# Interface mutations in an antibody Fv designed against RsfS

The target was the ribosomal silencing factor RsfS from Alphaproteobacteria: MQTRTEKRRDKTILSENKASKAGKQDALASSKHLLQVVQSSLEDDKAEDLVVIELADKSSIADYMVIASGRSQRQVGAMADHLSRALKSAGVTGAKVEGAERCDWVLIDGGDVIVHLFRPEVRAFYNLEKMWGVDLPENVANAGTA

The starting binder was an antibody Fv: VH: DVQLQESGPSLVKPSQTLSLTCSVTGDVDPLTRWSWIRKFPGNRLEYMGYVIRLGLPGYNPSLKSRISITRDTSKNQYYLDLNSVTTEDTATYYCANMYNGYWGQGTLVTVSA VL: DIVLTQSPATLSVTPGNSVSLSCRASQSVSNYLHWYQQKSHESPRLLIKAVSTRASGIPSRFSGSGSGTDFTLSINSVETEDFGMYFCQQAYSADNTFGGGTKLEIK

Here is the predicted structure of the unmutated complex.
């Protein structure tokens, strides 16, 4: 009886239906605040080529996806560390962080906001922005020409 | 030490759904695009799409109406479903971590009445 | 759709000689261009990413160059293990198109 369809969470549609108009407005306002926390943290660390993608109507996995670059593995690591602390201070406990050992690509799952931090050459390889109809910033597009 | 292995049926009838599993073993960074690629008779390669560990997929627009790529992170498995197949879907199917250069051995799927 | 045209379709070379393989895109793909090798009965292997960056473990005799629409894979002093198929791939657009391939064979 075990199928891949059975493994998916059954409550996705019901969760959206439970989000009344008032609850949906409160959730959006909260995710916008969280987005501002993320943007401020990355800007303070001088993240490059920051892109925000609204995921409403595109995916239920999050409300926003943020993609940014750091010039070195050290900068990417610092941005990830500072962002994790900023998210915790904003009430996001248990944000998941992946890729911090190598800092070529770090994923921070803040729930309503998903953040991808890249070295520029790694960002150019994956080109995640293009799958969502967003062109890469010119600086990132040039990063693979060494 | 890192291995990707495709599994699933080798023969599928037209109009059915082709379902394949990619099983990953070994010490590989899971933060990558887990891709599906197919090779047609005559050596033409087609990029089908990917999923990242978060579950966010990206699809080739030519397949978008009938493709689904998903994952089960607890099993370290990645899945391809291709609906409404025709004989033109006969190909060798590969799963890959393309950035790090790890590919499965490939599995030939024949679509035939 | 972005079409990648590889030439020549087949290239015969004596080991020790150098070769260049061409990939031309129907429109600019900036630097989102990758090269793969596939030997008979094997899966593809990434050689070059983002035009010119060698993948891990790829010998220095492989190099890539070009920009925009015109790209080249160069193999300096071809070795016997280098024979097989070579594909370019663009990651500029969502279709992530592969070229038709160049077969490198012993002369």
């Amino acid at each position: 009886m075990q199928t891949r369809t059975e493994k998916r969470r059954d409550k996705t549609i019901l969760s959206e239906n439970k989000a009344s108009k008032a609850g949906k407005q409160d959730a959006l306002a909260s995710s916008k605040h969280l987005l501002q926390v993320v943007q401020s943290s990355l800007e303070d660390d001088k993240a490059e080529d920051l892109v925000v993608i609204e995921l409403a109507d595109k995916s239920s996995i999050a409300d926003y996806m943020v993609i940014a670059s750091g010039r070195s593995q050290r900068q990417v690591g610092a941005m990830a560390d500072h962002l994790s602390r900023a998210l915790k201070s904003a009430g996001v406990t248990g944000a998941k962080v992946e890729g911090a050992e190598r800092c070529d690509w770090v994923l921070i799952d803040g729930g309503d906001v998903i953040v991808h931090l890249f070295r520029p050459e790694v960002r150019a390889f994956y080109n995640l922005e293009k799958m969502w109809g967003v062109d890469l910033p010119e600086n990132v597009a040039n990063a693979g020409t060494a | 030490d890192v291995q990707l292995q495709e599994s699933g049926p080798s023969l599928v009838k037209p109009s059915q759904t082709l379902s394949l599993t990619c099983s990953v073993t070994g010490d590989v960074d899971p933060l990558t695009r887990w891709s599906w690629i197919r090779k047609f008779p005559g050596n033409r390669l087609e990029y089908m799409g990917y999923v990242i560990r978060l579950g966010l997929p990206g699809y080739n627009p030519s397949l978008k109406s009938r493709i689904s790529i998903t994952r089960d992170t607890s099993k370290n498995q990645y899945y391809l479903d291709l609906n409404s197949v025709t004989t033109e879907d006969t190909a060798t199917y590969y799963c890959a971590n393309m950035y790090n250069g790890y590919w499965g051995q490939g599995t030939l799927v024949t679509v035939s009445a | 759709d972005i079409v990648l045209t590889q030439s020549p379709a087949t290239l015969s070379v004596t080991p020790g000689n150098s070769v260049s393989l061409s990939c031309r895109a129907s429109q600019s793909v900036s630097n989102y261009l990758h090269w793969y090798q596939q030997k008979s009965h094997e899966s593809p292997r990434l050689l070059i990413k983002a035009v010119s960056t060698r993948a891990s473990g790829i010998p220095s005799r492989f190099s890539g160059s070009g920009s925009g629409t015109d790209f080249t894979l160069s193999i300096n002093s071809v070795e016997t293990e280098d024979f097989g198929m070579y594909f370019c791939q663009q990651a500029y657009s969502a279709d992530n198109t592969f070229g038709g391939g160049t077969k490198l064979e012993i002369k």

All structures and outcomes described here were predicted computationally, and none was tested in the laboratory. Heavy- and light-chain residues carry the prefixes H: and L: and are numbered sequentially along each chain, not by an antibody scheme. Unprefixed residues belong to the target.

The starting site had two main parts. On the target's strands, H:L31 lay against E98, W105, V106 and L107, with CDR-H2 alongside. On a largely helical stretch from V122 to W132, H:Y99 and the light chain gathered around F125, while CDR-H1 hydrogen-bonded to Y126. Each design was compared with its parent, the best design up to that point.

## CDR-H2 and the strand surface

Design 1 combined H:L54->R with L:A94->D and was predicted to perform like the parent. In CDR-H2, the leucine had rested on hydrophobic I61, L107 and I114, whereas the arginine formed a salt bridge with D109. In CDR-L3, the alanine's contact with M131 gave way to an aspartate that only grazed K130. The pose shifted, bringing L:A50 to E121 and taking L:K49 off F125. These exchanges may have cancelled out, and the parent was retained.

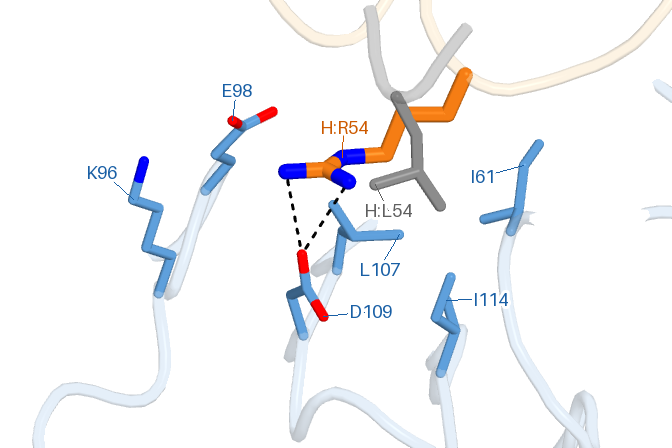
H:L54->R near I61, L107, D109 and I114, with the old side chain in gray, the new one in orange and target residues in blue. These views use one predicted model apiece and draw its polar contacts as dashes; some don't hold up in repeat predictions, and the text doesn't count them.

Design 2 carried H:L54->R alone, which was modelled as affinity-reducing. No reliable pose emerged, so the arginine's contacts could not be read. Giving up the leucine's hydrophobic packing was a plausible cost, and the starting design remained the parent.

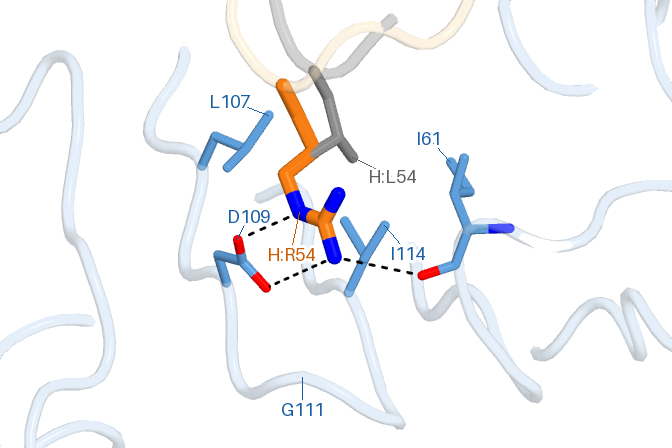
H:L54->R with target residues I61, L107, D109, G111 and I114.

For design 3, comprising H:R33->F, H:L54->R, H:P57->T and H:G58->Y, the computed verdict was a gain. In CDR-H1, H:F33 gave up a hydrogen bond to the Y126 backbone but kept contact with Y126 and L128 and added W105, surroundings well suited to an aromatic ring. H:R54 lay along L107 and paired with D109. H:Y58 rested on M131, which the glycine had hardly reached, while H:T57 lost the proline's faint contact with W132. The salt bridge from H:R53 to E98 also disappeared. No single mutation could be credited, although the arginine's value apparently depended on its company. All four were carried forward.

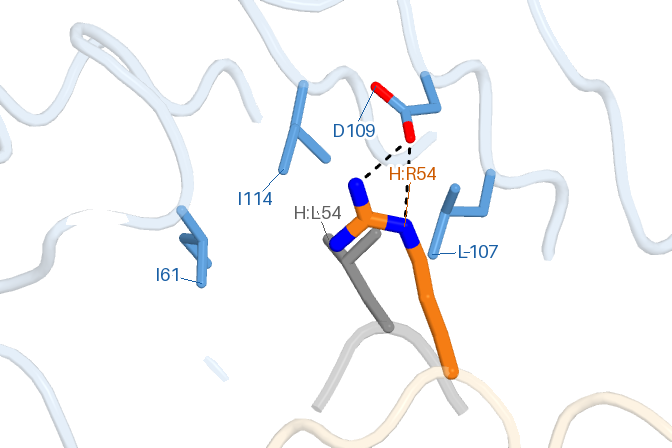
H:L54->R with target residues I61, L107, D109 and I114.

## CDR-L1 and the helical surface

Design 4 introduced L:S30->N, L:Y32->R, L:K49->R and L:S52->R, and was predicted to fall far below the parent. In CDR-L1, L:Y32 had spread across A124, N127, L136 and A141, but the arginine kept only A124. CDR-L2 lost both the hydrogen bond from L:S52 to the T145 backbone and the contact of L:A50 with G144. L:N30 still skimmed A141, and framework residue L:R49 still met F125. The added positive charges found no salt bridges, probably leaving the lost contacts uncompensated. The design was discarded.

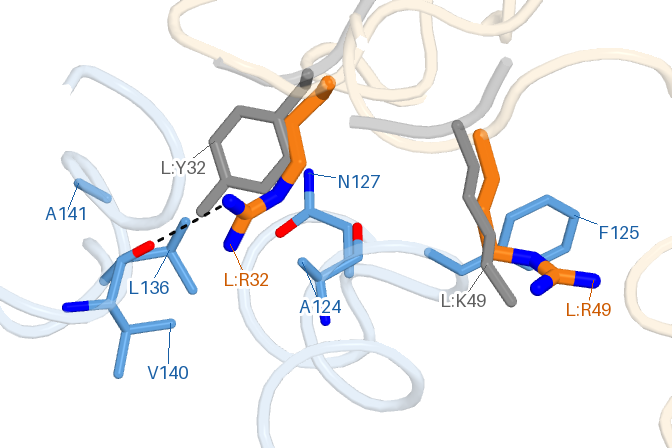
L:Y32->R and L:K49->R near target residues A124, F125, N127, L136 and A141.

In design 5, H:T32->S and L:Y32->S were together modelled as strongly affinity-reducing, and neither was kept. The parent's H:T32 had hydrogen-bonded to Y126. Serine preserved its hydroxyl but not its methyl group, while the light-chain mutation removed a broadly packed ring. Without a dependable pose, the loss could not be traced to either site.

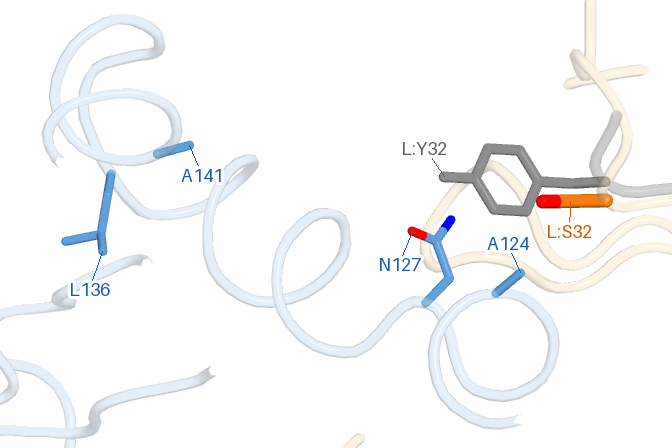
L:Y32->S with target residues A124, N127, L136 and A141.

## The charged residues E98, D109 and K130

For design 6, which paired H:R53->Y with L:A91->S, the prediction was a gain. H:R53 had lacked a stable partner, whereas the tyrosine lay across E98, L107 and D109 and hydrogen-bonded to D109. A ring tipped with a hydroxyl seemed to suit this mixed hydrophobic and acidic surface. In CDR-L3, the backbone hydrogen bond at position 91 moved from N127 to K130. As the pose shifted, H:I52 reached W105 and framework residue H:R71 paired with E98, while H:Y58 left M131, L:Y32 left A141 and L:A50 left G144. The two mutations, whose effects were not separated, entered the new parent.

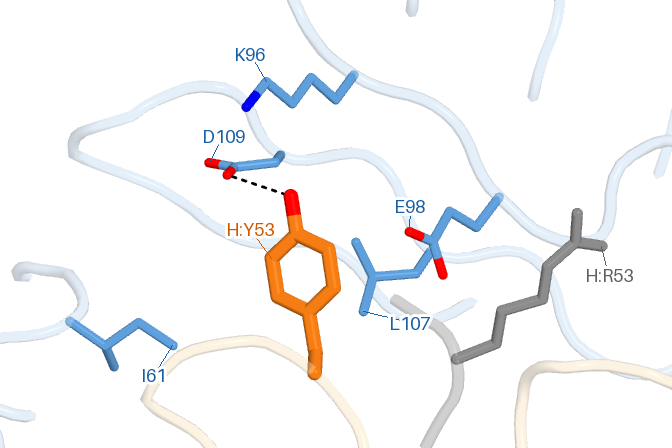
H:R53->Y near E98, L107 and D109, with the old binder superimposed on the new pose.

Design 7, with H:R54->N alone, was predicted to underperform the parent by a wide margin. The shorter, neutral asparagine touched L107 but could not maintain the salt bridge to D109. The binder moved, and although H:Y58 regained M131, H:Y53 lost D109 and H:R71 lost E98. This suggested that, in this parent, the arginine held several polar contacts in register, and it stayed.

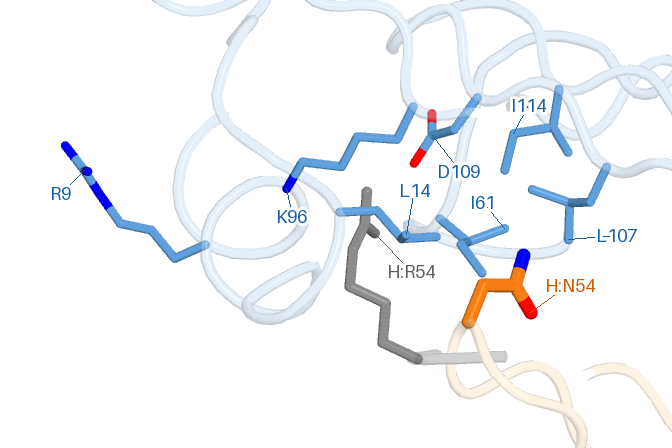
H:R54->N near target residues I61, K96, L107, D109 and I114.

In design 8, H:R54->Y and L:A94->D sharply reduced the modelled affinity. The tyrosine exchanged the D109 salt bridge for packing against L107 and H116, while L:D94, like the alanine, scarcely reached K130. In the altered pose H:Y99 gained V122, but H:Y53 again lost D109 and H:L56 left M65. Aromatic packing appeared to be a poor substitute for the charge pair, although the aspartate may have contributed. The parent was unchanged.

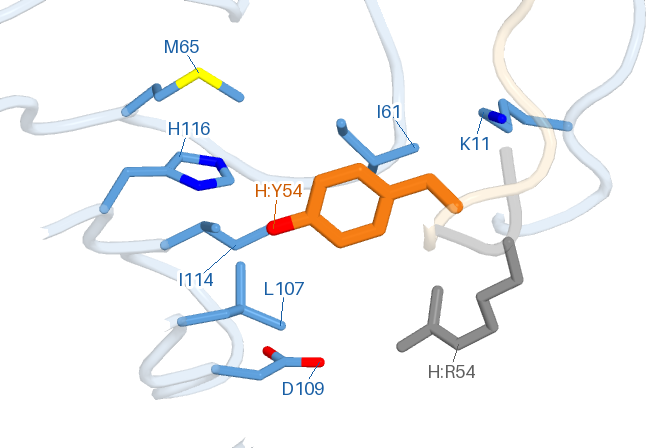
H:R54->Y near target residues M65, L107, D109 and H116.

For L:A94->V, the sole mutation in design 9, the computed result was a gain. Valine settled against K130, which alanine had only brushed, and no other contact changed. The branched side chain probably covered more of the lysine's hydrocarbon stem, a reminder that charged residues also offer nonpolar surface. This design became the parent.

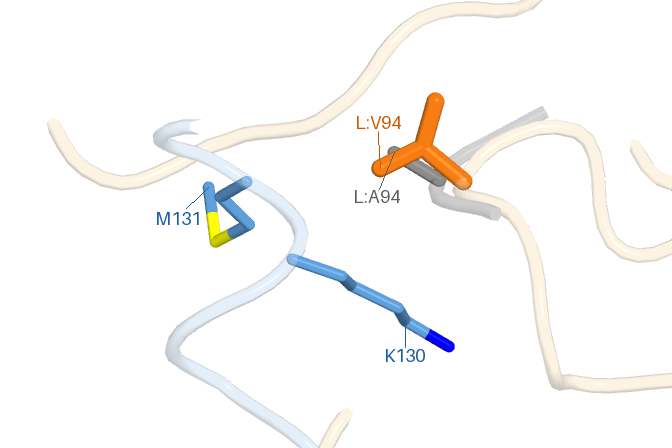
L:A94->V with target residues K130 and M131.

## CDR-H1 beside W105 and Y126

Design 10 joined H:L31->M to H:Y53->R and was predicted to perform far worse than the parent. Methionine kept E98, W105 and L107 but missed V106, which the branched leucine had reached. H:R53 formed a salt bridge with E98 but abandoned L107 and D109, and H:R71 lost its own bridge to E98. The shifted pose also placed H:D29 near the like-charged D104, separated H:L56 from M65 and broke the hydrogen bond from L:N31 to the G144 backbone. New packing by H:R54 on L107 and H:Y99 on V122 evidently did not compensate, and the pair was dropped.

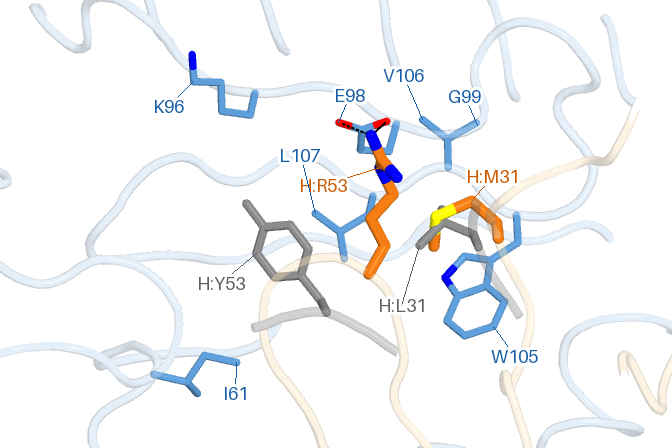
H:L31->M and H:Y53->R near target residues E98, W105, V106 and L107.

In design 11, H:T32->E and L:N96->I were modelled as severely affinity-reducing and were set aside. H:T32 had both leaned on and hydrogen-bonded to Y126, whereas L:N96 in CDR-L3 had made only marginal contact with K130. A longer, charged glutamate may have fitted poorly beside Y126, but no trustworthy pose was available to support this.

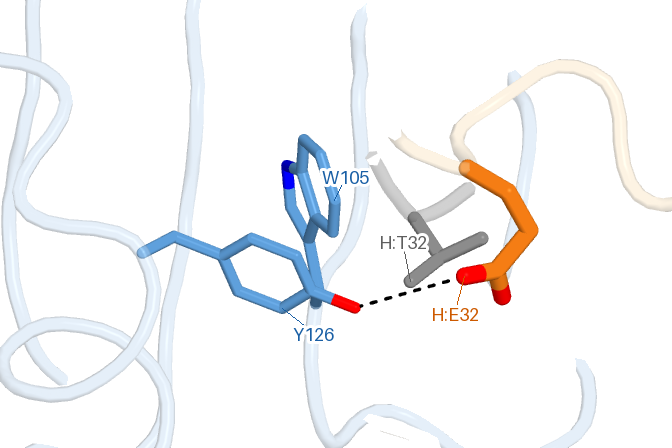
H:T32->E with target residues W105 and Y126.

## The surfaces around W132 and A124

For design 12, containing H:L56->F and L:Y32->D, the predicted verdict was a large loss. In CDR-H2, phenylalanine retained the leucine's contacts with I61, M65 and W132 and added L55 and I114. The aspartate, however, lost the tyrosine's packing on A124 and N127 and its hydrogen bond to the A124 backbone, and neighbouring L:N31 lost its bond to G144. Disengagement of CDR-L1 seemed the likelier cause, though the phenylalanine was not tested alone. Neither mutation was adopted.

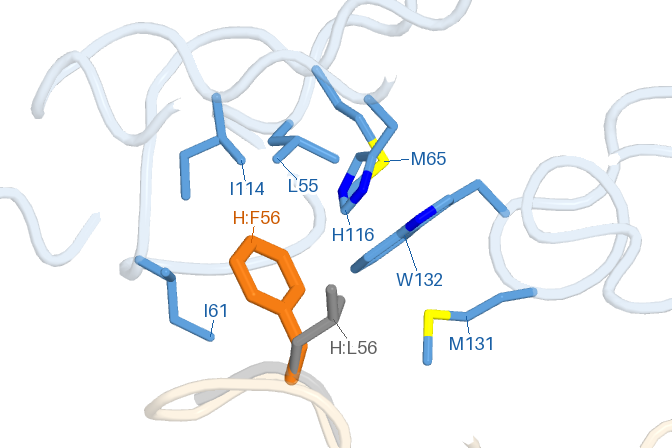
H:L56->F near target residues L55, I61, M65, I114 and W132.

Design 13, with L:Y32->Q and L:N96->G, was expected to bind about as well as the parent, which it did not replace. Glutamine only grazed A124 and F125, glycine lost the faint K130 contact, and L:N31 gained packing against G144. The contacts did not readily explain this tolerance, but the tyrosine was apparently dispensable in this combination.

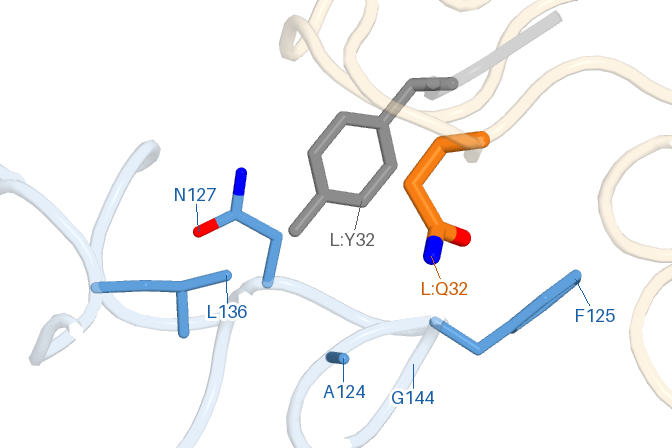
L:Y32->Q near target residues A124, F125, N127 and G144.

In design 14, H:D29->S and H:L56->Y lowered the predicted affinity. Serine lost the contact that H:D29 in CDR-H1 had made with R102. Tyrosine kept I61, M65 and W132 and added H116, while H:R54 gained a hydrogen bond to the I61 backbone. Either losing an acidic partner for R102 or placing a bulkier, more polar group on a hydrophobic patch could have outweighed these additions.

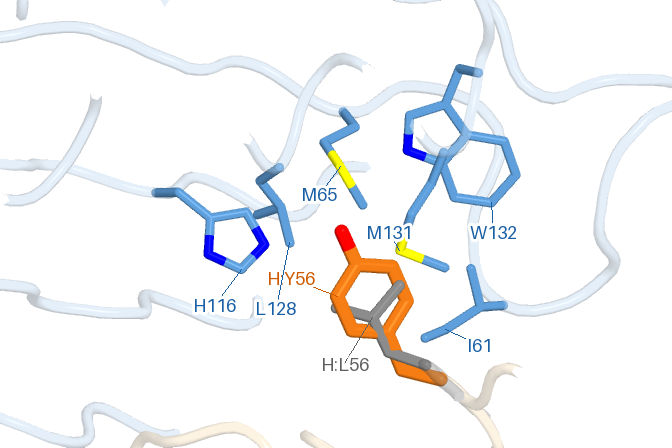
H:L56->Y near target residues I61, M65, H116 and W132.

## The interface as a whole

The best design overall was design 9: VH: DVQLQESGPSLVKPSQTLSLTCSVTGDVDPLTFWSWIRKFPGNRLEYMGYVIYRGLTYYNPSLKSRISITRDTSKNQYYLDLNSVTTEDTATYYCANMYNGYWGQGTLVTVSA VL: DIVLTQSPATLSVTPGNSVSLSCRASQSVSNYLHWYQQKSHESPRLLIKAVSTRASGIPSRFSGSGSGTDFTLSINSVETEDFGMYFCQQSYSVDNTFGGGTKLEIK

It carried H:R33->F, H:R53->Y, H:L54->R, H:P57->T, H:G58->Y, L:A91->S and L:A94->V. Its interface was modelled with confidence, and it was predicted to bind far better than the starting design.

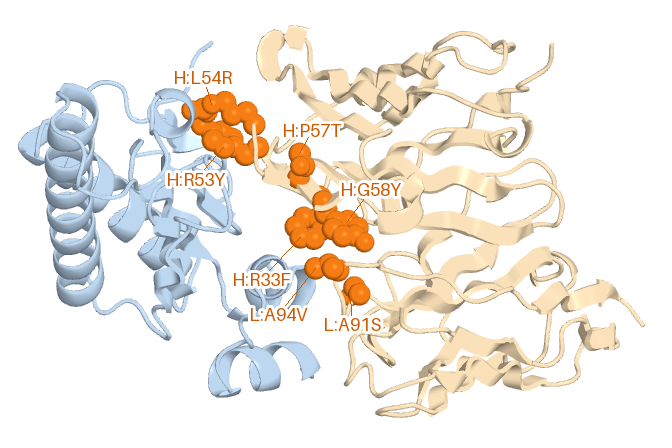
The final complex, with the target in pale blue, the binder in pale orange and side chains that differ from the start as orange spheres.

On the strands, the predictions favored engaging D109 through both a tyrosine at H:53 and an arginine at H:54, with H:R71 pairing with E98. Hydrophobic contacts accompanied this arrangement: H:L31 on W105 through L107, H:I52 on W105, aromatic H:F33 on W105, Y126 and L128, and H:L56 on I61, M65 and W132. Acidic H:D27 and H:D29 met R102, although the former also lay near E101. On the helical surface, the favored binder placed small, polar H:T32 against Y126, surrounded F125 with H:Y99, L:H34 and L:K49, and met K130 with the L:S91 backbone hydrogen bond and a compact nonpolar valine at L:94.

The predictions argued against removing H:R54 once the D109 contacts were established, but also against introducing it alone into the starting design. Less certainly, because the mutations came in combination, they disfavored replacing H:L31, H:T32 or H:Y53 and enlarging H:L56 to an aromatic residue. At L:32, tyrosine was retained and glutamine was tolerated alongside L:N96->G, whereas arginine, serine and aspartate appeared only in designs with much weaker predicted binding.